# Mutating a minibinder against an Hpt domain

The target is an Hpt domain-containing protein from unclassified Lachnospiraceae, and the binder is a helical miniprotein of 64 residues. All structures and binding outcomes here are computer predictions, not measurements.

Target sequence: MDLQTKMRLERLGMDVPSTLARFLDNEKMLIKFLKKFEADDNMVKLTAAIKGGDVKTAFEAAHVLKGISANLSLGNLNTLISEQTELLRKEHLTQAGKMLPEVQEAYDEAKQIISILKV

Starting binder sequence: LSLARFSKAISKQGFSEETLEKGFEFFWMYMQNPDDVDSIEEEAETDDEREQVKILARLVKEYS

This is the structural model for those sequences.
Amino acid sequence: MDLQTKMRLERLGMDVPSTLARFLDNEKMLIKFLKKFEADDNMVKLTAAIKGGDVKTAFEAAHVLKGISANLSLGNLNTLISEQTELLRKEHLTQAGKMLPEVQEAYDEAKQIISILKV
Amino acid sequence: LSLARFSKAISKQGFSEETLEKGFEFFWMYMQNPDDVDSIEEEAETDDEREQVKILARLVKEYS
């Protein structure tokens, strides 16, 4: 992996060596699964569910994003979505809604960085 | 993390690179819908792919 790609992923809070090891040191496979995250619709589902007052659907979407961000080592997003997931587990919808701007910003930054990665 | 355990288990199976990649694909799908394993298996195009998915699903559950 070149230095530029490593630095881009580190801006997302990724520990690049440990994340590569999870993908059997296969950079192409890691980038492929990052591109799958870019196409994931759980952030759209989460936002719509919170705005619609559907705490169960919001929790389910947040829980998936938490798992995805943890396994892809998207540390900045994972920290925020983990906190939001716990608020939703406790049915604290208003508090979870107040986190949406921060969660969306971390998600958008991840998508932006991932979009410029070359396979 | 569950992906790290899955990766370690699948790497020991002697699978081809193509089969390993399919295994990570299945893990990705399972993360999104852990209760819909039969739906994921229905997306397999051949009987051979379906048998591989069954083995990989067992590994995901065993090591997650």
């Amino acid at each position: 992996m070149d230095l530029q790609t490593k630095m881009r992923l580190e801006r997302l809070g990724m520990d690049v060596p440990s994340t590569l090891a999870r993908f059997l040191d296969n950079e192409k496979m890691l980038i492929k699964f990052l591109k799958k995250f870019e196409a994931d619709d759980n952030m759209v589902k989460l936002t719509a569910a919170i705005k619609g007052g559907d705490v169960k659907t919001a929790f389910e979407a947040a829980h998936v994003l938490k798992g995805i961000s943890a396994n892809l080592s998207l540390g900045n997003l994972n920290t925020l979505i983990s906190e939001q997931t716990e608020l939703l587990r406790k049915e604290h919808l208003t508090q979870a809604g107040k986190m949406l701007p921060e969660v969306q910003e971390a998600y958008d930054e991840a998508k932006q960085i991932i979009s410029i990665l070359k396979v | 993390l569950s992906l790290a355990r899955f990766s370690k288990a699948i790497s020991k199976q002697g699978f081809s690179e193509e089969t390993l990649e399919k295994g990570f694909e299945f893990f990705w799908m399972y993360m999104q819908n852990p209760d819909d394993v039969d739906s994921i298996e229905e997306e397999a195009e051949t009987d051979d792919e379906r048998e591989q998915v069954k083995i990989l699903a067992r590994l995901v559950k065993e090591y997650s």

The binder's second helix supplies most of the interface. Its F24 rests against target R22, F23, L24, M29 and F33, while its W28 lies against target F33, K36, F37, I68 and L72. Beside these aromatic rings, binder E21 and E25 form salt bridges with target K32 and K36, respectively. From the first helix, binder L3 and S7 reach target R22, F23 and N71.

Each candidate is made from, and compared with, the best design so far, called the template.

## S2->A and S7->A

Binder S2, in the opening loop, only grazes target N71. Binder S7, in the first helix, lies against target R22 and hydrogen-bonds to its backbone.

The candidate comes out behind in the prediction and has no reliable bound pose. Alanine lacks serine's hydroxyl, so losing the bond to R22 is a plausible cause, though the two mutations cannot be separated.

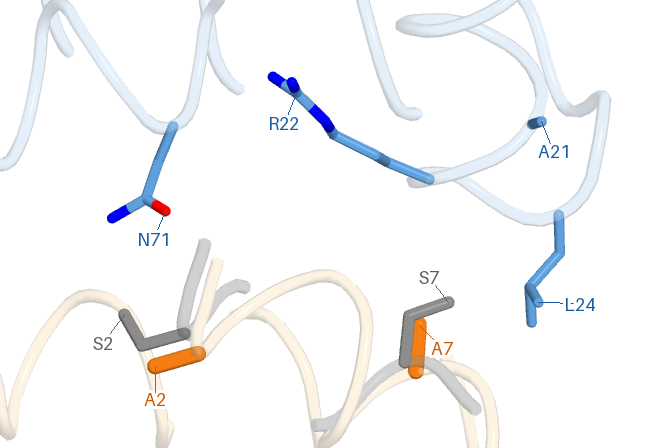
Binder S7->A and S2->A near target R22, L24 and N71, with old side chains gray, new ones orange and target residues blue. Here and below, any dashes link polar atoms that lie close in one sampled model; a bond that most other predictions lack is treated as absent in the text.

## P34->L

Binder P34 sits in the loop after the second helix, without lasting contact with the target.

The prediction puts this candidate behind. Leucine finds no steady partner either, so contacts do not explain the result; removing proline may loosen the loop.

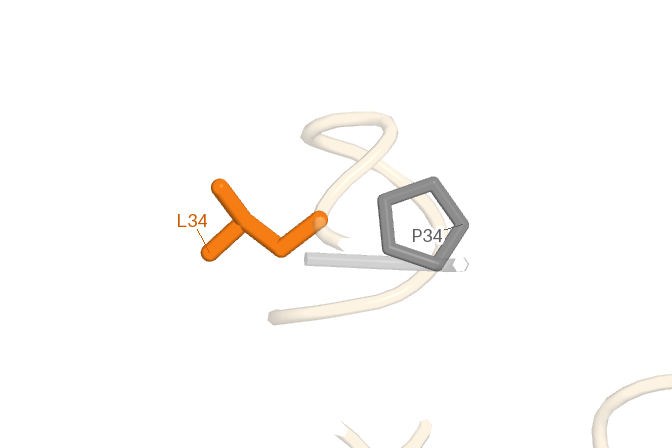
Binder P34->L, with the old binder laid onto the new pose and no target residue near enough to draw.

## L3->F and E21->M

Binder L3 touches target F23 and N71 and makes a backbone hydrogen bond to N71. Binder E21 lies against target M29 and K32, pairing with the lysine's charge.

Together the mutations come out behind. Binder F3 adds target R22 but loses the hydrogen bond, and binder M21 keeps its neighbors without the salt bridge. Binder S7 and M31 also lose packing against target R22 and N71, respectively. The added hydrophobic surface apparently does not repay these losses.

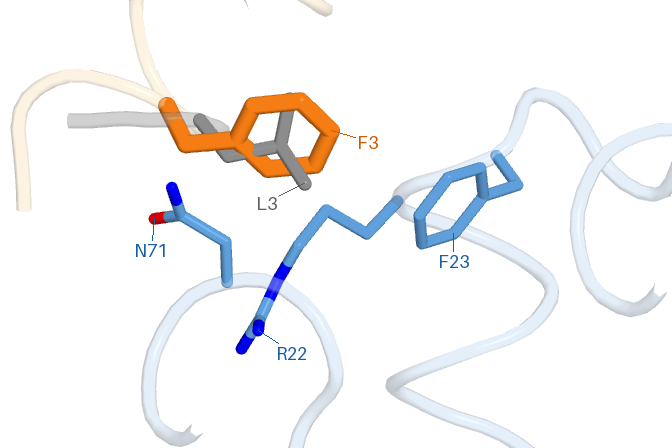
Binder L3->F beside target R22, F23 and N71.

## L20->N, Q32->T and P34->L

In the second helix, binder L20 touches target L24 and binder Q32 hydrogen-bonds to target D40. Binder P34 has no regular partner.

This candidate comes out ahead in the prediction and becomes the template. Binder N20 still touches target L24, and binder L34 remains free. Binder T32 gives up the hydrogen bond to settle against target V64 and I68, while binder M31 gains target G67. Threonine's methyl group plausibly suits this nonpolar patch. Since P34->L alone fell behind, the gain probably depends on one or both of the other mutations.

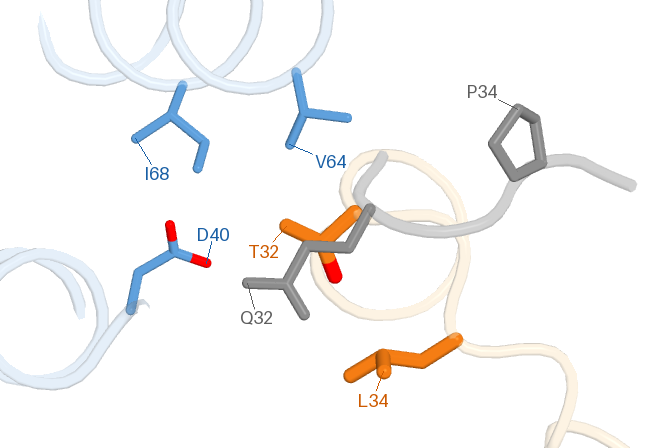
Binder Q32->T and P34->L with target D40, V64 and I68.

## E21->D, E25->P and M31->R

All three positions lie in the second helix. In this template, binder E21 and E25 both pair with target K32, and they touch target M29 and F33, respectively. Binder M31 covers target G67, I68 and N71.

The candidate falls far behind, with no dependable pose. Each mutation could contribute: aspartate shortens the reach to the lysine, proline disrupts helical hydrogen bonding, and arginine brings charge to a largely nonpolar surface.

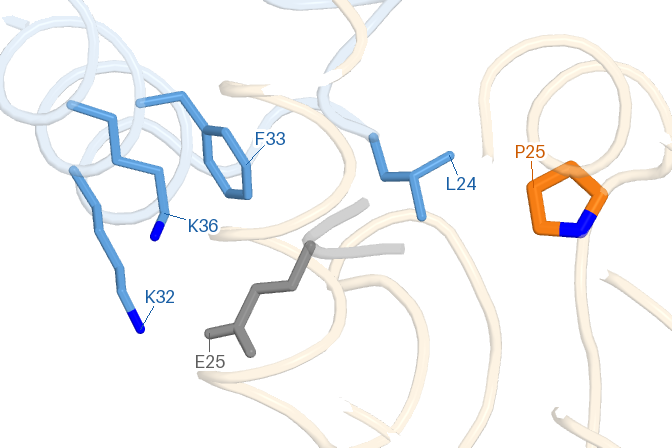
Binder E25->P, laid onto the earlier design's pose, near target K32, F33 and K36.

## F24->M

The ring of binder F24 meets target R22, F23, L24, M29 and F33.

Methionine comes out behind in the prediction. It retains target F23, M29 and F33 but misses R22 and L24, and binder E21 slips off target M29. A slender, flexible chain probably fills this broad site less well than a flat ring.

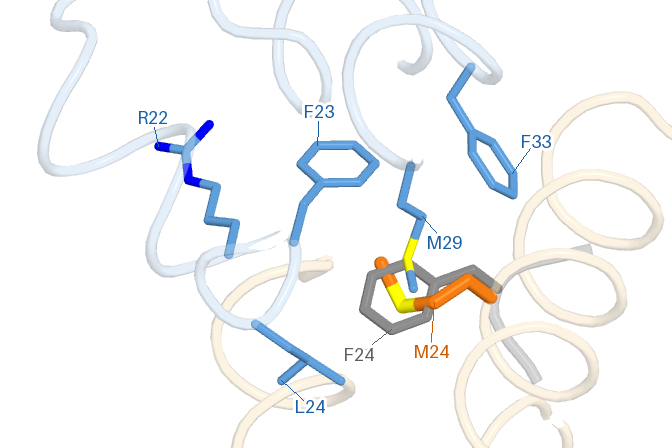
Binder F24->M among target R22, F23, L24, M29 and F33.

## S11->Y

Binder S11, in the first helix, just brushes target L24.

The candidate comes out about level, so the template stays. Tyrosine does rest against target L24, but extra contact at this edge seems to add little.

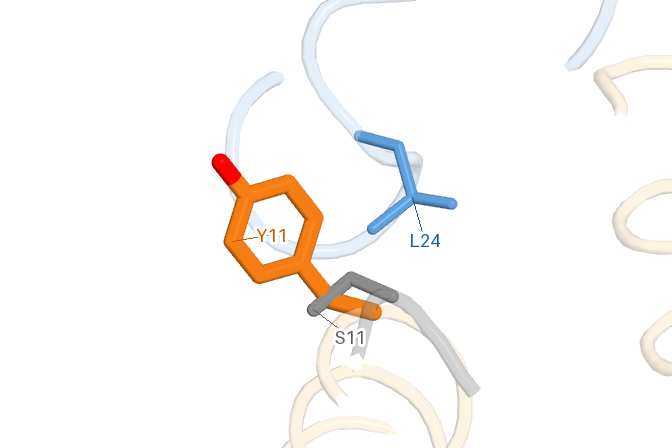
Binder S11->Y beside target L24.

## F6->Y and F24->W

Binder F6, in the first helix, makes no sustained target contact. Binder F24 occupies the site lined by target R22, F23, L24, M29 and F33.

The pair comes out ahead, and both mutations enter the template. Binder Y6 stays off the target, while binder W24 keeps the old ring's partners except R22. Binder S11 replaces N20 against target L24, binder F27 gains target N71, and binder L34 gains target E60. The binder may be seated slightly differently, but this comparison cannot credit either mutation.

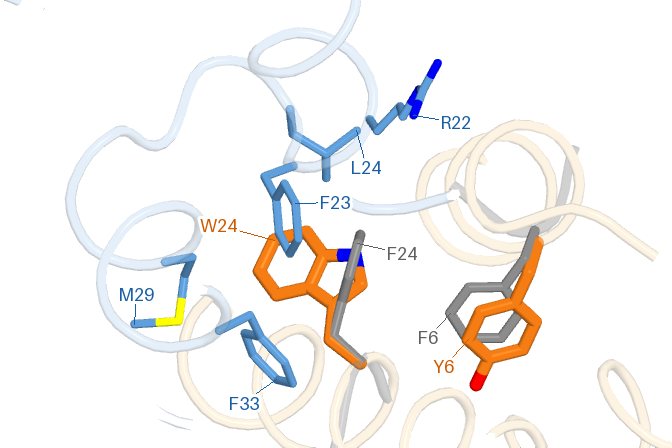
Binder F24->W and F6->Y with target R22, F23, L24, M29 and F33.

## W24->F

Binder W24 touches target F23, L24, M29 and F33. This mutation restores phenylalanine while keeping binder Y6.

In the prediction the candidate moves ahead and becomes the template. The smaller ring holds the same partners. Binder A4 gains target R22, binder W28 gains target L72, and binder N20 takes back target L24 from S11, although binder L34 leaves target E60. Phenylalanine perhaps lets its neighbors settle more closely.

This also isolates F6->Y, the only remaining difference from the template of two steps ago, as favorable. Its contacts do not explain why; it may act through the binder's own fold.

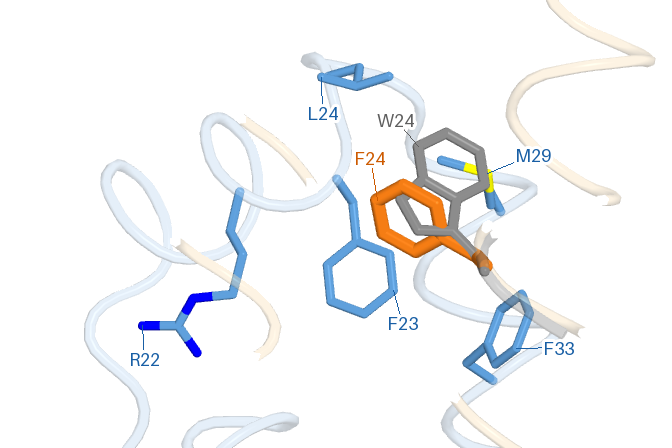
Binder W24->F among target R22, F23, L24, M29 and F33.

## L3->A, S11->D and E21->I

Binder L3 now lies against target R22, F23 and N71. Binder S11 skims target L24, and binder E21 touches target M29 and pairs with target K32.

The combination lands far behind in the prediction. Binder A3 keeps the backbone bond to target N71 but loses target F23, and binder A4 leaves target R22. Binder D11 puts a charge against nonpolar target L24. Binder I21 keeps its packing but cannot form the salt bridge. Any of these may matter, and new packing of binder E25 against target K32 does not compensate.

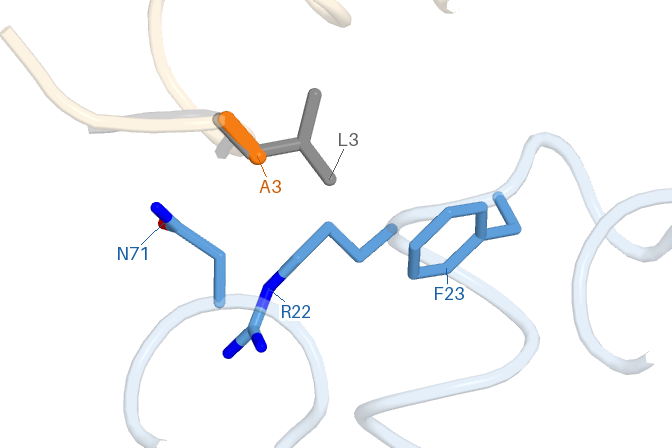
Binder L3->A beside target R22, F23 and N71.

## E42->G, K54->E and A57->K

Binder E42 lies in a loop, and binder K54 and A57 lie in the third helix. None holds a contact with the target.

The candidate comes out ahead, and all three mutations are carried forward. The new residues also stay off the target, yet binder L34 regains target E60 and binder D35 forms a hydrogen bond to target H63. Altered flexibility or charge within the binder may reposition that loop, but the link is uncertain and no single mutation can be credited.

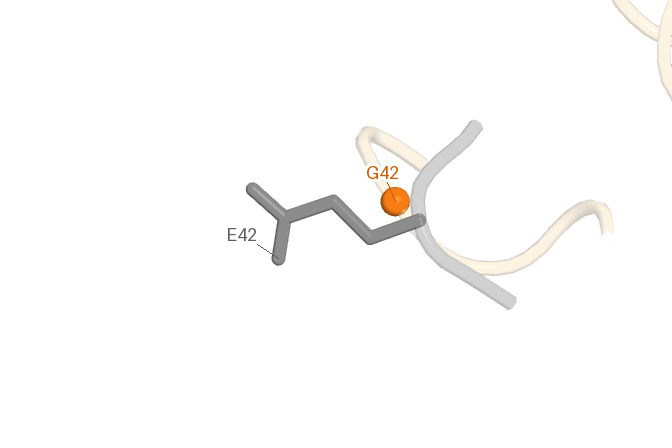
Binder E42->G, with no target residue near enough to draw.

## S2->Y, E21->Q and L34->M

Binder S2 grazes target N71, binder E21 pairs with target K32, and binder L34 rests on target E60.

The prediction leaves this candidate far behind. Binder Y2 still hardly reaches target N71. Binder Q21 keeps target M29 and K32 as neighbors but, being neutral, loses the salt bridge. Binder M34 only brushes target V64, while binder T32 loses that valine and binder D35 loses its bond to target H63. Both the missing charge and the disturbed loop are plausible causes.

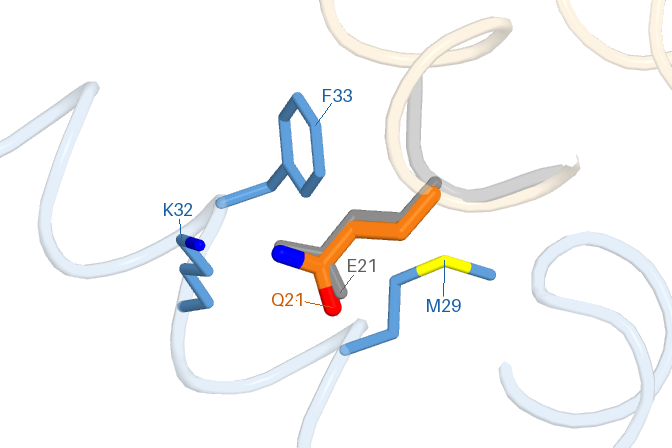
Binder E21->Q near target M29, K32 and F33.

## S2->T, F27->N and W28->I

Binder F27, in the second helix, lies against target N71, which binder S2 only skims. Binder W28 spans target F33, K36, F37, I68 and L72.

This candidate comes out far behind, and no convincing pose emerges. Isoleucine probably cannot cover the hydrophobic surface that tryptophan does, though the loss of the neighboring ring or the change at position 2 could share the blame.

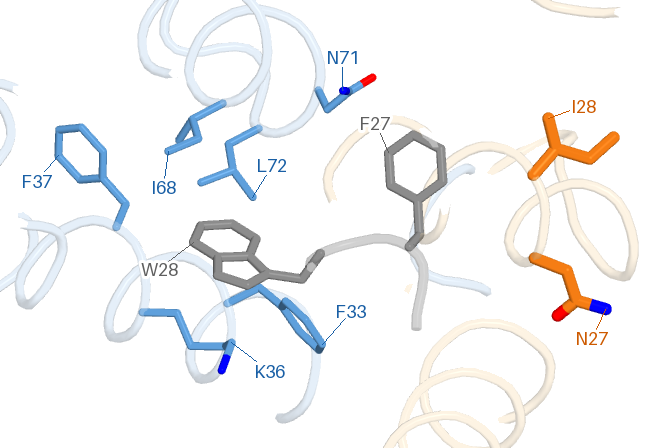
Binder W28->I and F27->N, laid onto the earlier design's pose, with target F33, K36, F37, I68, N71 and L72.

## E25->D, L34->G and D36->G

Binder E25 now bridges both target K32 and K36 and lies against F33 and K36. In the loop, binder L34 touches target E60, while binder D36 has no steady partner.

Here the candidate comes out behind. Binder D25 keeps only the bridge to target K32, neither glycine holds the target, and binder D35 loses target H63. Aspartate seems too short to serve both lysines, and the glycines may make the loop too mobile.

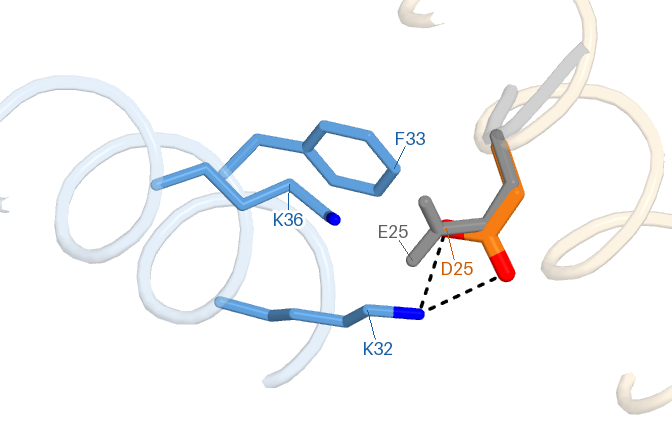
Binder E25->D beside target K32, F33 and K36.

## S7->W, E21->D and E25->W

Binder S7 hydrogen-bonds to the backbone of target R22. Binder E21 pairs with target K32, and binder E25 with both K32 and K36.

The candidate trails far behind in the prediction, without a trustworthy pose. The tryptophans remove a hydroxyl and a charge while adding considerable bulk, and aspartate shortens the remaining acid. Several polar links are probably disrupted at once.

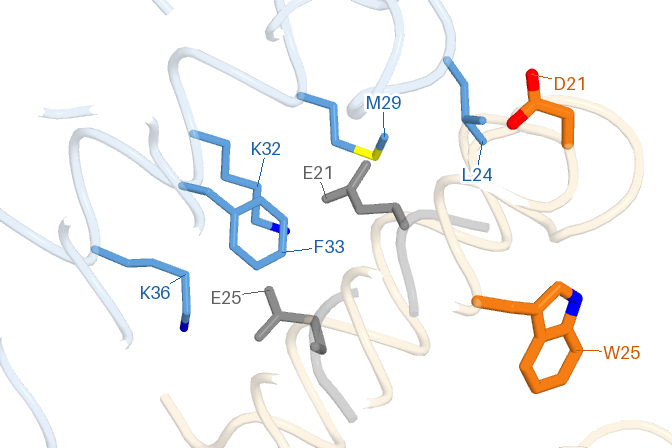
Binder E25->W and E21->D, laid onto the earlier design's pose, near target M29, K32, F33 and K36.

## L3->Y

Binder L3 touches target R22, F23 and N71, with a backbone hydrogen bond to N71.

Tyrosine comes out behind. It keeps all these contacts and adds target F33, but binder F24 loses target L24. The larger side chain may crowd the site that the binder's F24 already fills.

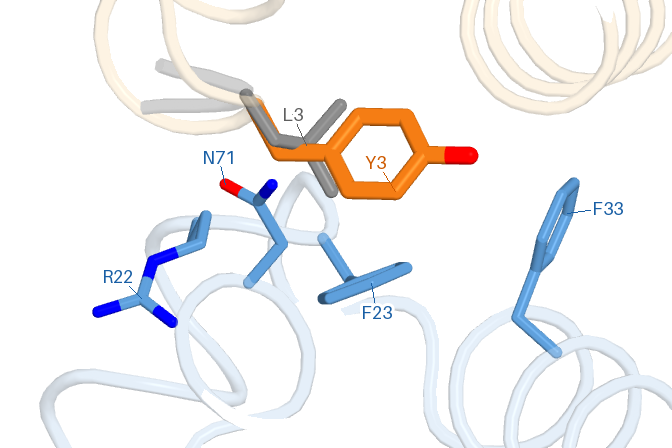
Binder L3->Y with target R22, F23, F33 and N71.

## What the target wants from a binder

The best design is the template carrying F6->Y, L20->N, Q32->T, P34->L, E42->G, K54->E and A57->K. It comes out far ahead of the start in the prediction, with a confidently modelled interface.

Final binder sequence: LSLARYSKAISKQGFSEETNEKGFEFFWMYMTNLDDVDSIEGEAETDDEREQVEILKRLVKEYS

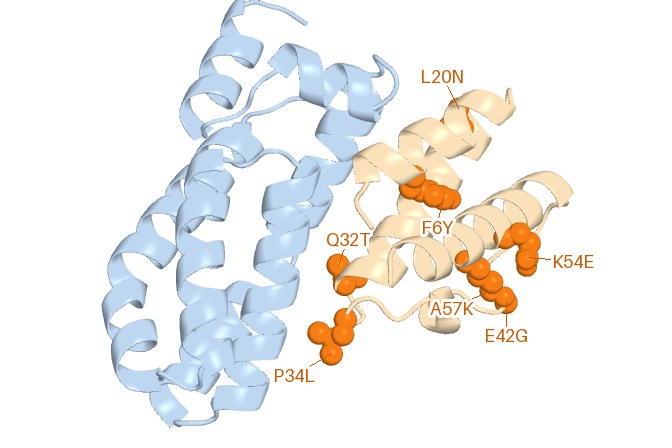
The final complex, with the target pale blue, the binder pale orange and side chains that differ from the start as orange spheres.

The predictions favor an aromatic center on the binder's second helix. At binder position 24, against target F23, L24, M29 and F33, phenylalanine does better than methionine or tryptophan. Binder W28 covers the adjoining surface around target F37, I68 and L72, and binder F27, M31 and T32 extend the packing toward target V64, G67 and N71.

Around this center, the favored designs keep glutamates at binder positions 21 and 25, facing target K32 and K36. They also keep a medium-sized leucine at binder position 3 and a small hydroxyl at position 7 for the backbone of target R22. In the final design, binder L34 and D35 add loop contacts with target E60 and H63.

The predictions argue against shortening or neutralizing the glutamates, shrinking binder W28, replacing binder S7, or placing a ring or alanine at binder position 3. Most of these changes appear only in combinations, so the evidence is firmest for the isolated comparisons at positions 3 and 24. More contact is not always better, and residues away from the target, such as binder Y6, can also improve predicted binding.